The site on this target, a subtilisin inhibitor-like protein from Micrococcales, posed a mixed chemical problem. Its strands and loops presented aromatic and aliphatic side chains among polar groups, so a binder had to cover greasy surface while compensating any polar atoms that it took away from water.

Target sequence: MTWTRSLAPALLALPLLTACSGADSDGDADSTDSATSSDIATADPAECSGVALVVDTGDMPDTGVAGTWCIEADAAIAATEVLAQAGVETEGTQEFGDAVVCRVNGVPAEDTTLLADDGSEIVETCEGMPSADAYWSLWLQTDGAWEYAPEGVDTLQVEPGSALGLLFVLNGQPESL

Starting minibinder, 63 residues: QSERRRRLKELFREFFKENPKEFLKLFPSNQAIKLYNYLFNDEDIEPDEAIEEGFEIFEKLIQ

A model of the two together, with the target as the first chain:
Amino acid sequence: MTWTRSLAPALLALPLLTACSGADSDGDADSTDSATSSDIATADPAECSGVALVVDTGDMPDTGVAGTWCIEADAAIAATEVLAQAGVETEGTQEFGDAVVCRVNGVPAEDTTLLADDGSEIVETCEGMPSADAYWSLWLQTDGAWEYAPEGVDTLQVEPGSALGLLFVLNGQPESL
Amino acid sequence: QSERRRRLKELFREFFKENPKEFLKLFPSNQAIKLYNYLFNDEDIEPDEAIEEGFEIFEKLIQ
């Protein structure tokens, strides 16, 4: 009769169906989908009326980092906001801050060894400037051609109808998106 | 020539060391990465168009 009773009937029945989240561990997909609040991802910027985002791991093995997104935008938007809305995390360097990206979604990891063409080993520590043989490059596409972005990711503004790109370059390849 | 280029490379290194923030504002990050490695890492890298363009921009800056 008291409220404690409603506690008893609640019972069983509720709850929490939230329990569903535990049993349906594919719920990570739901959370992940929420984090990527973008429209249909496309590789063709002409089909995205907002800002297209491309992440391309190049010749580095892709561990689920590569992808394409379309971010809604009615006016110029910061590159960092495009990345945030796509759920793409970038890491800057200790020496140069966010002006220089050393990892995208944790890749390459600090325990990953990459090989230069001369057989020397490259490990990305995010302490200083990345190696010229293994680095994330930043790109814009405004008129159908990919070009180096004119600014670092931390200051770049991107217009609707354009595309923003992150391409990993390993031993000089690929040369462009 | 090669002596002029060597002299510019030395001045460019000094500019970067004293003005790292200005360096990063003057050049896009891709170009900055290439230029930094060309200036400070001992690789037999032939300068590509981005490196050459970077030297042209720097030379005009210091005139």

At the start, binder helix 3 lay against the target strand around Tyr135 and Leu138 and the loop from Met129 to Ala132, while helices 1 and 2 reached target Phe96. Nothing was tested at the bench, and all structures and effects on binding were computed predictions. Each candidate carried mutations in the binder and was compared with the reference, the best design up to that point.

## Candidate 1: positions 30 and 33

Asn30Tyr + Ile33Met was expected to hurt badly. In helix 3 of the reference, Asn30 formed a hydrogen bond to the backbone of target Leu138, and Ile33 rested on target Val100, Met129 and Tyr135. The candidate could not be placed reliably on the target, so its contacts offered no explanation and neither mutation could be singled out.

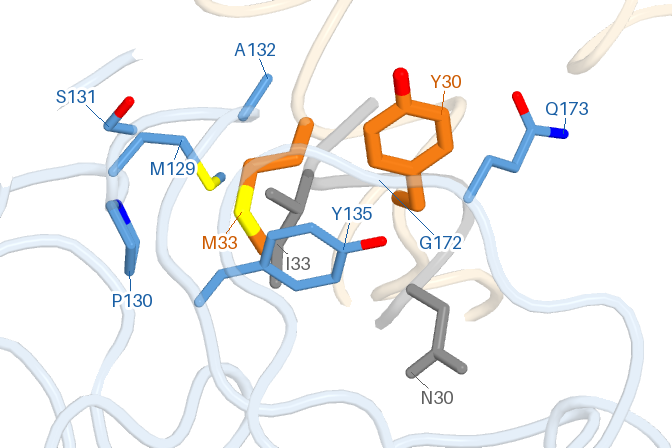
Asn30Tyr + Ile33Met, with old side chains in gray and new ones in orange, near target residues in blue that include Met129, Tyr135 and Gln173. Only one of the repeated predictions is pictured each time, with dashes for its possible hydrogen bonds; a bond that most other predictions lack is treated as absent in the text.

## Candidate 2: position 30

On its own, Asn30Met was expected to hurt. Methionine still touched target Ser137 and Tyr148 but lost both the packing and the hydrogen bond with Leu138. It has no amide to pair with the target backbone, which probably accounted for the cost.

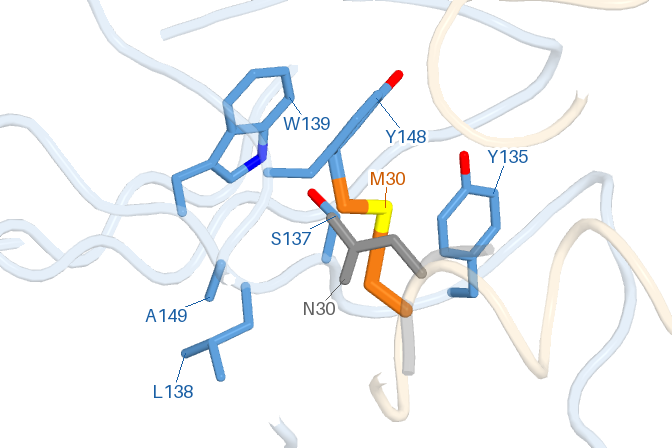
Asn30Met beside target Ser137, Leu138 and Tyr148.

## Candidate 3: positions 24 and 50

Leu24Phe + Ala50Asp was expected to help, and the pair entered the reference. In helix 2, Leu24 had reached only target Phe96, whereas the ring also covered Ala99, Val100 and Met129. In helix 4, Ala50 had merely grazed target Tyr148; aspartate packed against it and formed a hydrogen bond, as suits a carboxylate near a phenolic hydroxyl. That tyrosine also gained contact with binder Pro28 and lost its hydrogen bond to binder Lys34. Either mutation could have supplied the benefit.

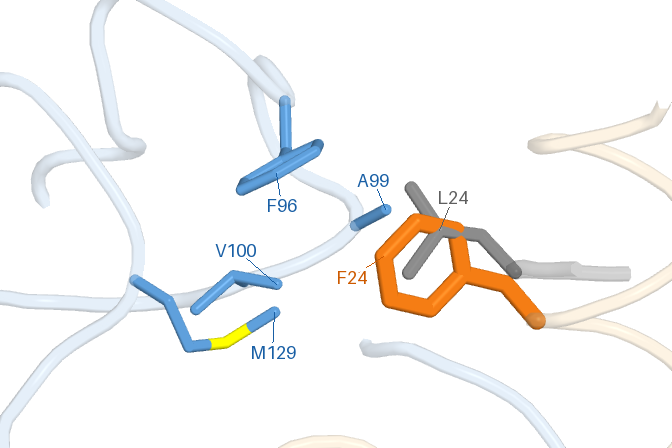
Leu24Phe among target Phe96, Ala99, Val100 and Met129.

## Candidate 4: position 25

Lys25Arg was expected to make little difference and was not kept. The lysine in helix 2 only brushed target Pro150, and arginine found no lasting partner, although binder Pro28 slipped off target Tyr148. Exchanging one positive side chain for another at the rim apparently mattered little.

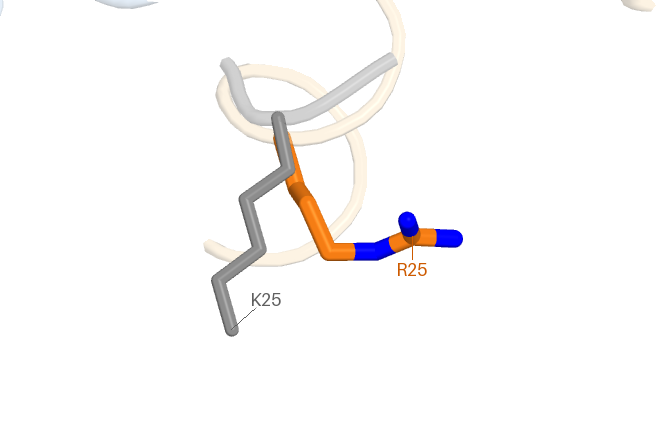
Lys25Arg, with no target residue near enough to be drawn.

## Candidate 5: position 37

Asn37Tyr was expected to hurt severely. Asn37, in helix 3, had bonded to the backbone of target Pro130 and leaned on Ala132. Tyrosine formed hydrogen bonds to the backbone of both Met129 and Pro130, but the binder shifted. Despite new contacts elsewhere, binder Asn30 lost its bond to target Leu138, and binder Ile33 left target Val100. Making room for the ring seemed to disturb the fit of the whole helix.

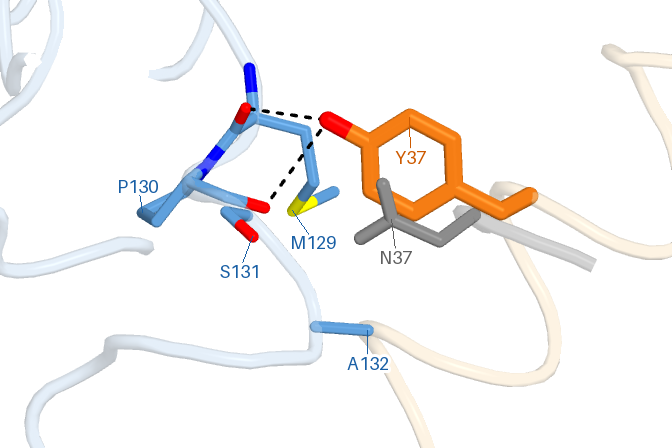
Asn37Tyr against the target loop from Met129 to Ala132.

## Candidate 6: positions 16 and 36

Two aromatic exchanges, Phe16Trp + Tyr36Phe, were together expected to hurt. Position 16 in helix 1 still met target Phe96, and position 36 in helix 3 still met Phe96 and Met129. The only contact lost was between binder Phe24 and target Met129, too little to explain the result securely or to assign it to one mutation.

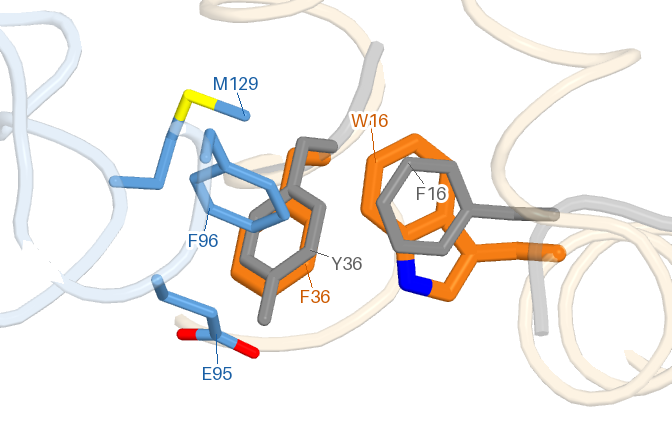
Phe16Trp + Tyr36Phe around target Glu95, Phe96 and Met129.

## Candidate 7: positions 33 and 50

Ile33Val + Asp50Asn was expected to hurt a great deal. Valine, one carbon smaller, kept target Met129 and Tyr135 but no longer reached Val100. Asn50 stayed against target Tyr148 without the hydrogen bond, consistent with an amide being a weaker acceptor than a carboxylate, and binder Pro28 also left that ring. The shares of these two conservative mutations could not be separated.

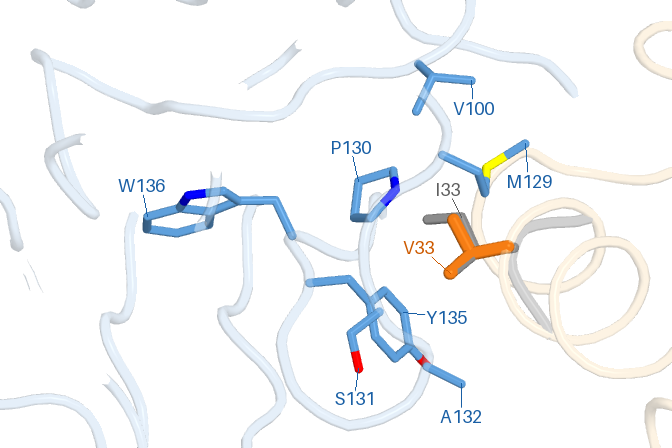
Ile33Val with target Val100, Met129 and Tyr135 nearby.

## Candidate 8: positions 16 and 37

The combination Phe16Leu + Asn37Asp was expected to hurt greatly. Leu16 lost hold of target Phe96, while Asp37 remained on target Ala132 but gave up the bond to Pro130. A proline backbone offers only a carbonyl acceptor, to which asparagine can donate a hydrogen bond and ionized aspartate cannot. This was a plausible cause, though binder Pro28 and Ile33 also lost contacts and neither mutation was tried alone.

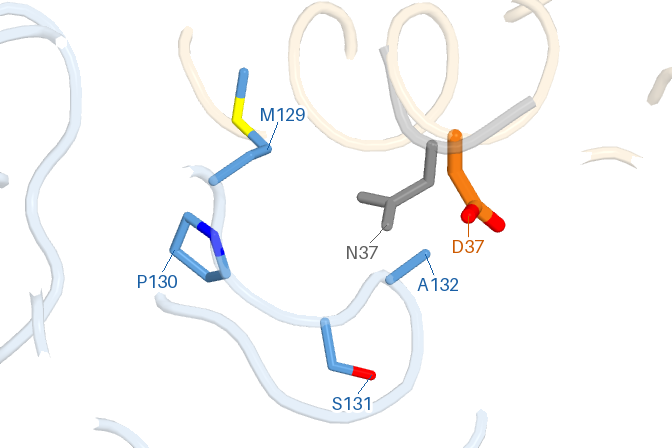
Asn37Asp next to target Pro130, Ser131 and Ala132.

## Candidate 9: positions 16 and 24

Phe16Gly + Phe24Trp was expected to hurt. Glycine had no side chain to offer target Phe96 and may also have loosened helix 1. Trp24 retained target Phe96, Val100 and Met129 but not Ala99, and binder Ile33 came away from Val100. New contacts, including a backbone hydrogen bond between binder Ser29 and target Ala149, evidently did not compensate.

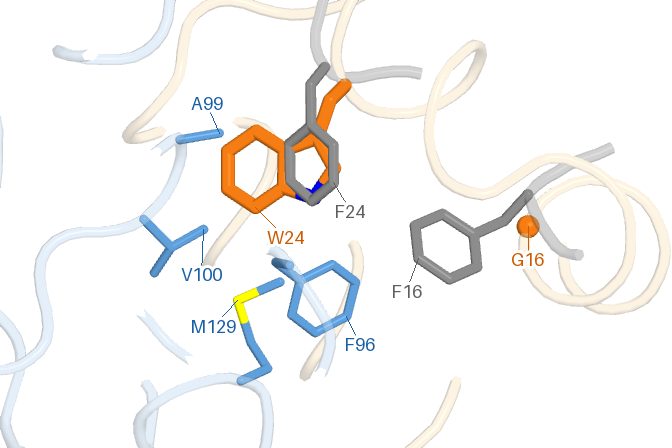
Phe16Gly + Phe24Trp near target Phe96, Ala99, Val100 and Met129.

## Candidate 10: position 29

Ser29Val was expected to help and was carried forward. At the start of helix 3, serine had only skimmed target Ala99, Leu138 and Ala149. Valine settled against Val100 and Leu138, although binder Ile33 gave up its own contact with Val100. The gain probably came from matching two aliphatic target residues with a compact nonpolar side chain in place of a hydroxyl.

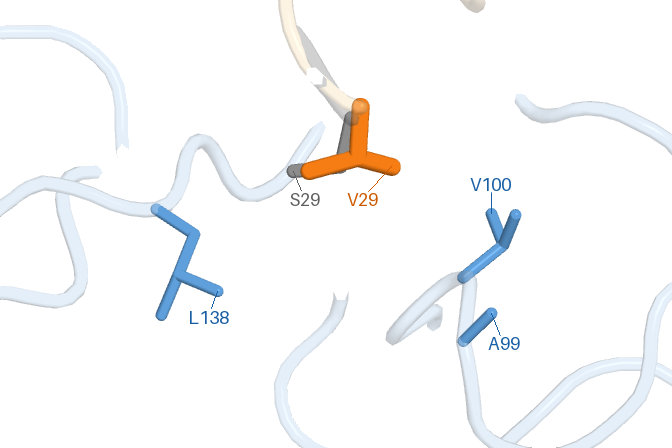
Ser29Val beside target Ala99, Val100 and Leu138.

## Candidate 11: position 30

Against the new reference, Asn30Phe was expected to hurt badly. The ring found target Tyr135 and Gln173 and kept Tyr148, but abandoned Ser137 and the backbone bond to Leu138. The binder moved, pulling its Val29 from target Val100 and its Asn37 from target Ser131 and Ala132. Aromatic packing appeared a poor substitute for the small polar anchor.

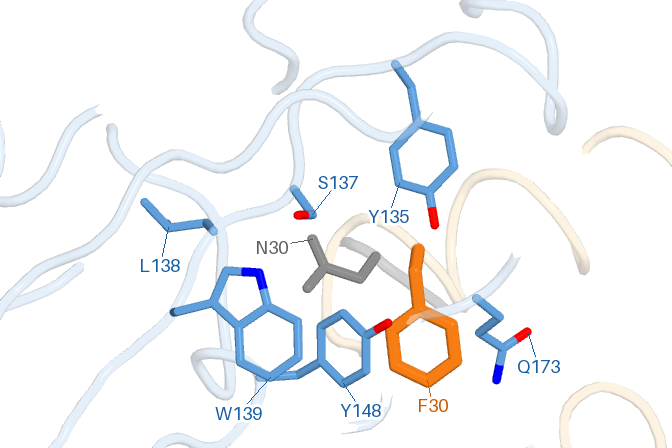
Asn30Phe among target Tyr135, Leu138, Tyr148 and Gln173.

## Candidate 12: positions 16 and 24

Together, Phe16Ile + Phe24Leu were expected to help, and this candidate became the reference. Ile16 made no persistent target contact, and the restored Leu24 held target Phe96 and Val100 but not Met129. Meanwhile binder Pro20 came onto target Phe96, and binder Asn37 added a hydrogen bond to the backbone of target Ala132. The smaller side chains may have let their neighbours seat better, though neither mutation could be credited alone.

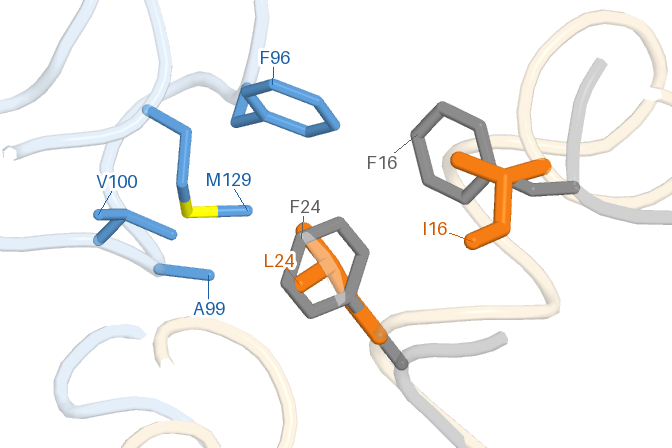
Phe16Ile + Phe24Leu with target Phe96, Val100 and Met129.

## Candidate 13: positions 37 and 50

Asn37Trp + Asp50Trp was expected to hurt. Trp37 touched target Ala132 but lost Ser131 and the backbone bonds to Pro130 and Ala132. Trp50 preserved both packing and hydrogen bonding with target Tyr148, which also regained a bond to binder Lys34. The contacts thus suggested position 37 as the likelier source of the cost.

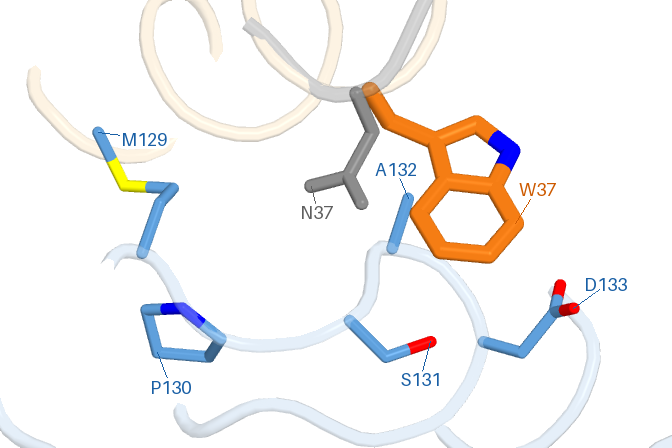
Asn37Trp along the target stretch from Met129 to Asp133.

## Candidate 14: positions 28 and 30

The pair Pro28Phe + Asn30Ile was expected to hurt severely. From the loop before helix 3, Phe28 extended beyond target Tyr148 to Ala149 and Pro150. Ile30 added target Tyr135 and Trp139 but lost Leu138 and its backbone bond, and binder Gln31 left target Tyr148. The broader packing probably could not repay the missing bond, and removing proline may also have made the loop more flexible.

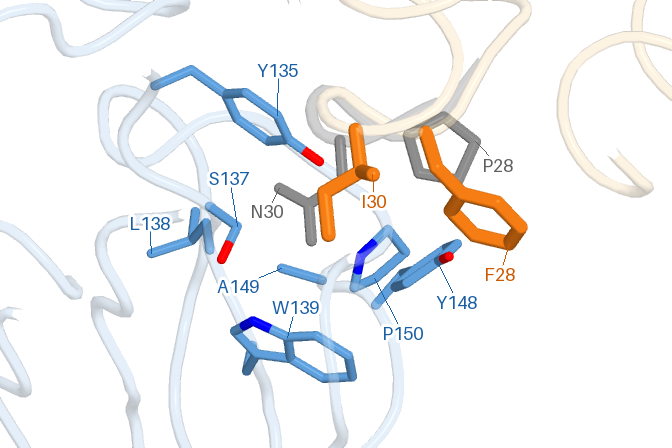
Pro28Phe + Asn30Ile near target Leu138, Trp139, Tyr148 and Pro150.

## Candidate 15: positions 29 and 32

Val29Ser + Ala32Leu was expected to hurt. Serine surrendered the packing on target Val100 and Leu138, while Leu32 in helix 3, like alanine, scarcely reached target Met129. Binder Pro20, Leu24 and Asn37 also lost interactions. The result agreed with the earlier benefit of valine alone, although a cost from Leu32 could not be excluded.

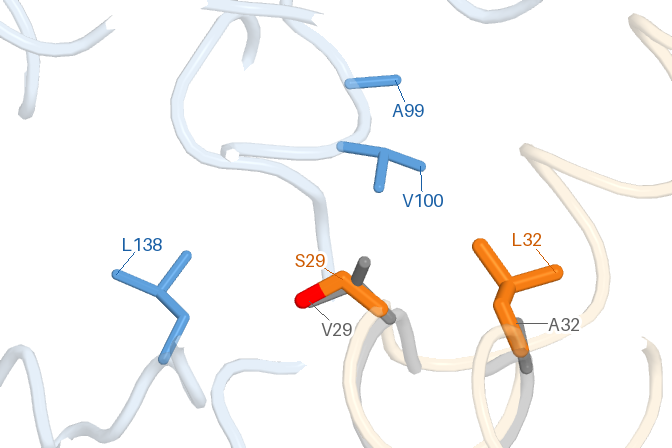
Val29Ser + Ala32Leu with target Ala99, Val100 and Leu138.

## Candidate 16: positions 33 and 34

Ile33Ala + Lys34Ile, both in helix 3, was expected to hurt greatly. Ala33 still touched target Met129 and Tyr135, and Ile34 traded glancing contacts with target Tyr135 and Tyr148 for packing on Gln173. These partners alone did not explain so large a penalty. Alanine may simply have covered much less of the same hydrophobic surface.

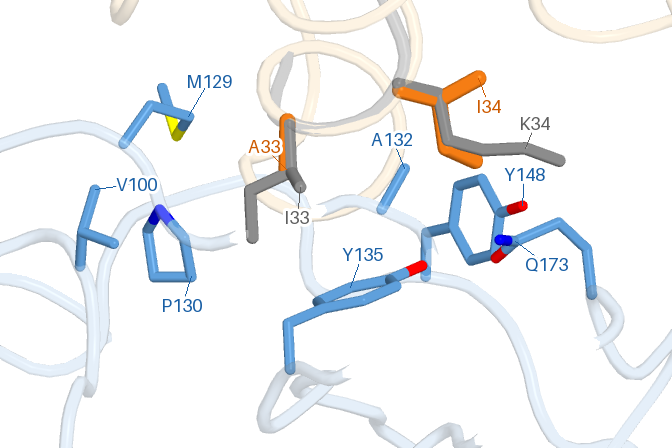
Ile33Ala + Lys34Ile among target Met129, Tyr135, Tyr148 and Gln173.

## Candidate 17: position 30

The single mutation Asn30Val was expected to hurt. Valine lay against target Tyr135, Ser137 and Tyr148 but lost Leu138 and its backbone bond, and binder Gln31 parted from target Tyr148. A side chain of similar size to asparagine was apparently insufficient without the amide.

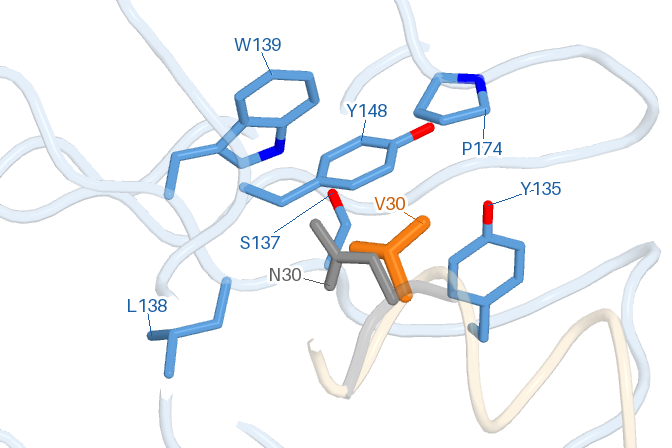
Asn30Val beside target Tyr135, Ser137, Leu138 and Tyr148.

## What the predictions favored

The best design was candidate 12, which differed from the start by Phe16Ile + Ser29Val + Ala50Asp, position 24 having returned to leucine. Together these mutations were expected to help greatly, and the interface was modelled with confidence.

Final sequence: QSERRRRLKELFREFIKENPKEFLKLFPVNQAIKLYNYLFNDEDIEPDEDIEEGFEIFEKLIQ

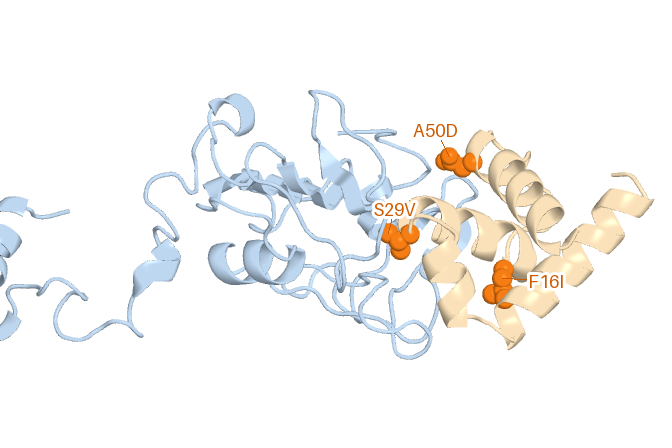
The whole final complex, with the target in pale blue, the binder in pale orange and the side chains that differ from the start as orange spheres.

The predictions favored a helix 3 held to the target backbone by two asparagines, with binder Asn30 bonding to target Leu138 and binder Asn37 to target Pro130 and Ala132. Between them, branched aliphatic side chains were preferred: Val29 on target Val100 and Leu138, and Ile33 on target Met129 and Tyr135. Every candidate that replaced Ile33 fared far worse, though each carried a second mutation.

On one flank, binder Pro20, Leu24 and Tyr36 gave target Phe96 a hydrophobic surround, with no ring needed at binder position 16 or 24. On the other, binder Pro28 and Gln31 lay against target Tyr148, and binder Asp50 supplied a hydrogen-bond partner, although its benefit was never isolated.

Above all, the predictions argued against exchanging either asparagine for a hydrophobic or aromatic side chain, even one that touched more of the target. More tentatively, they disfavored a carboxylate at binder position 37 and a smaller side chain at position 33.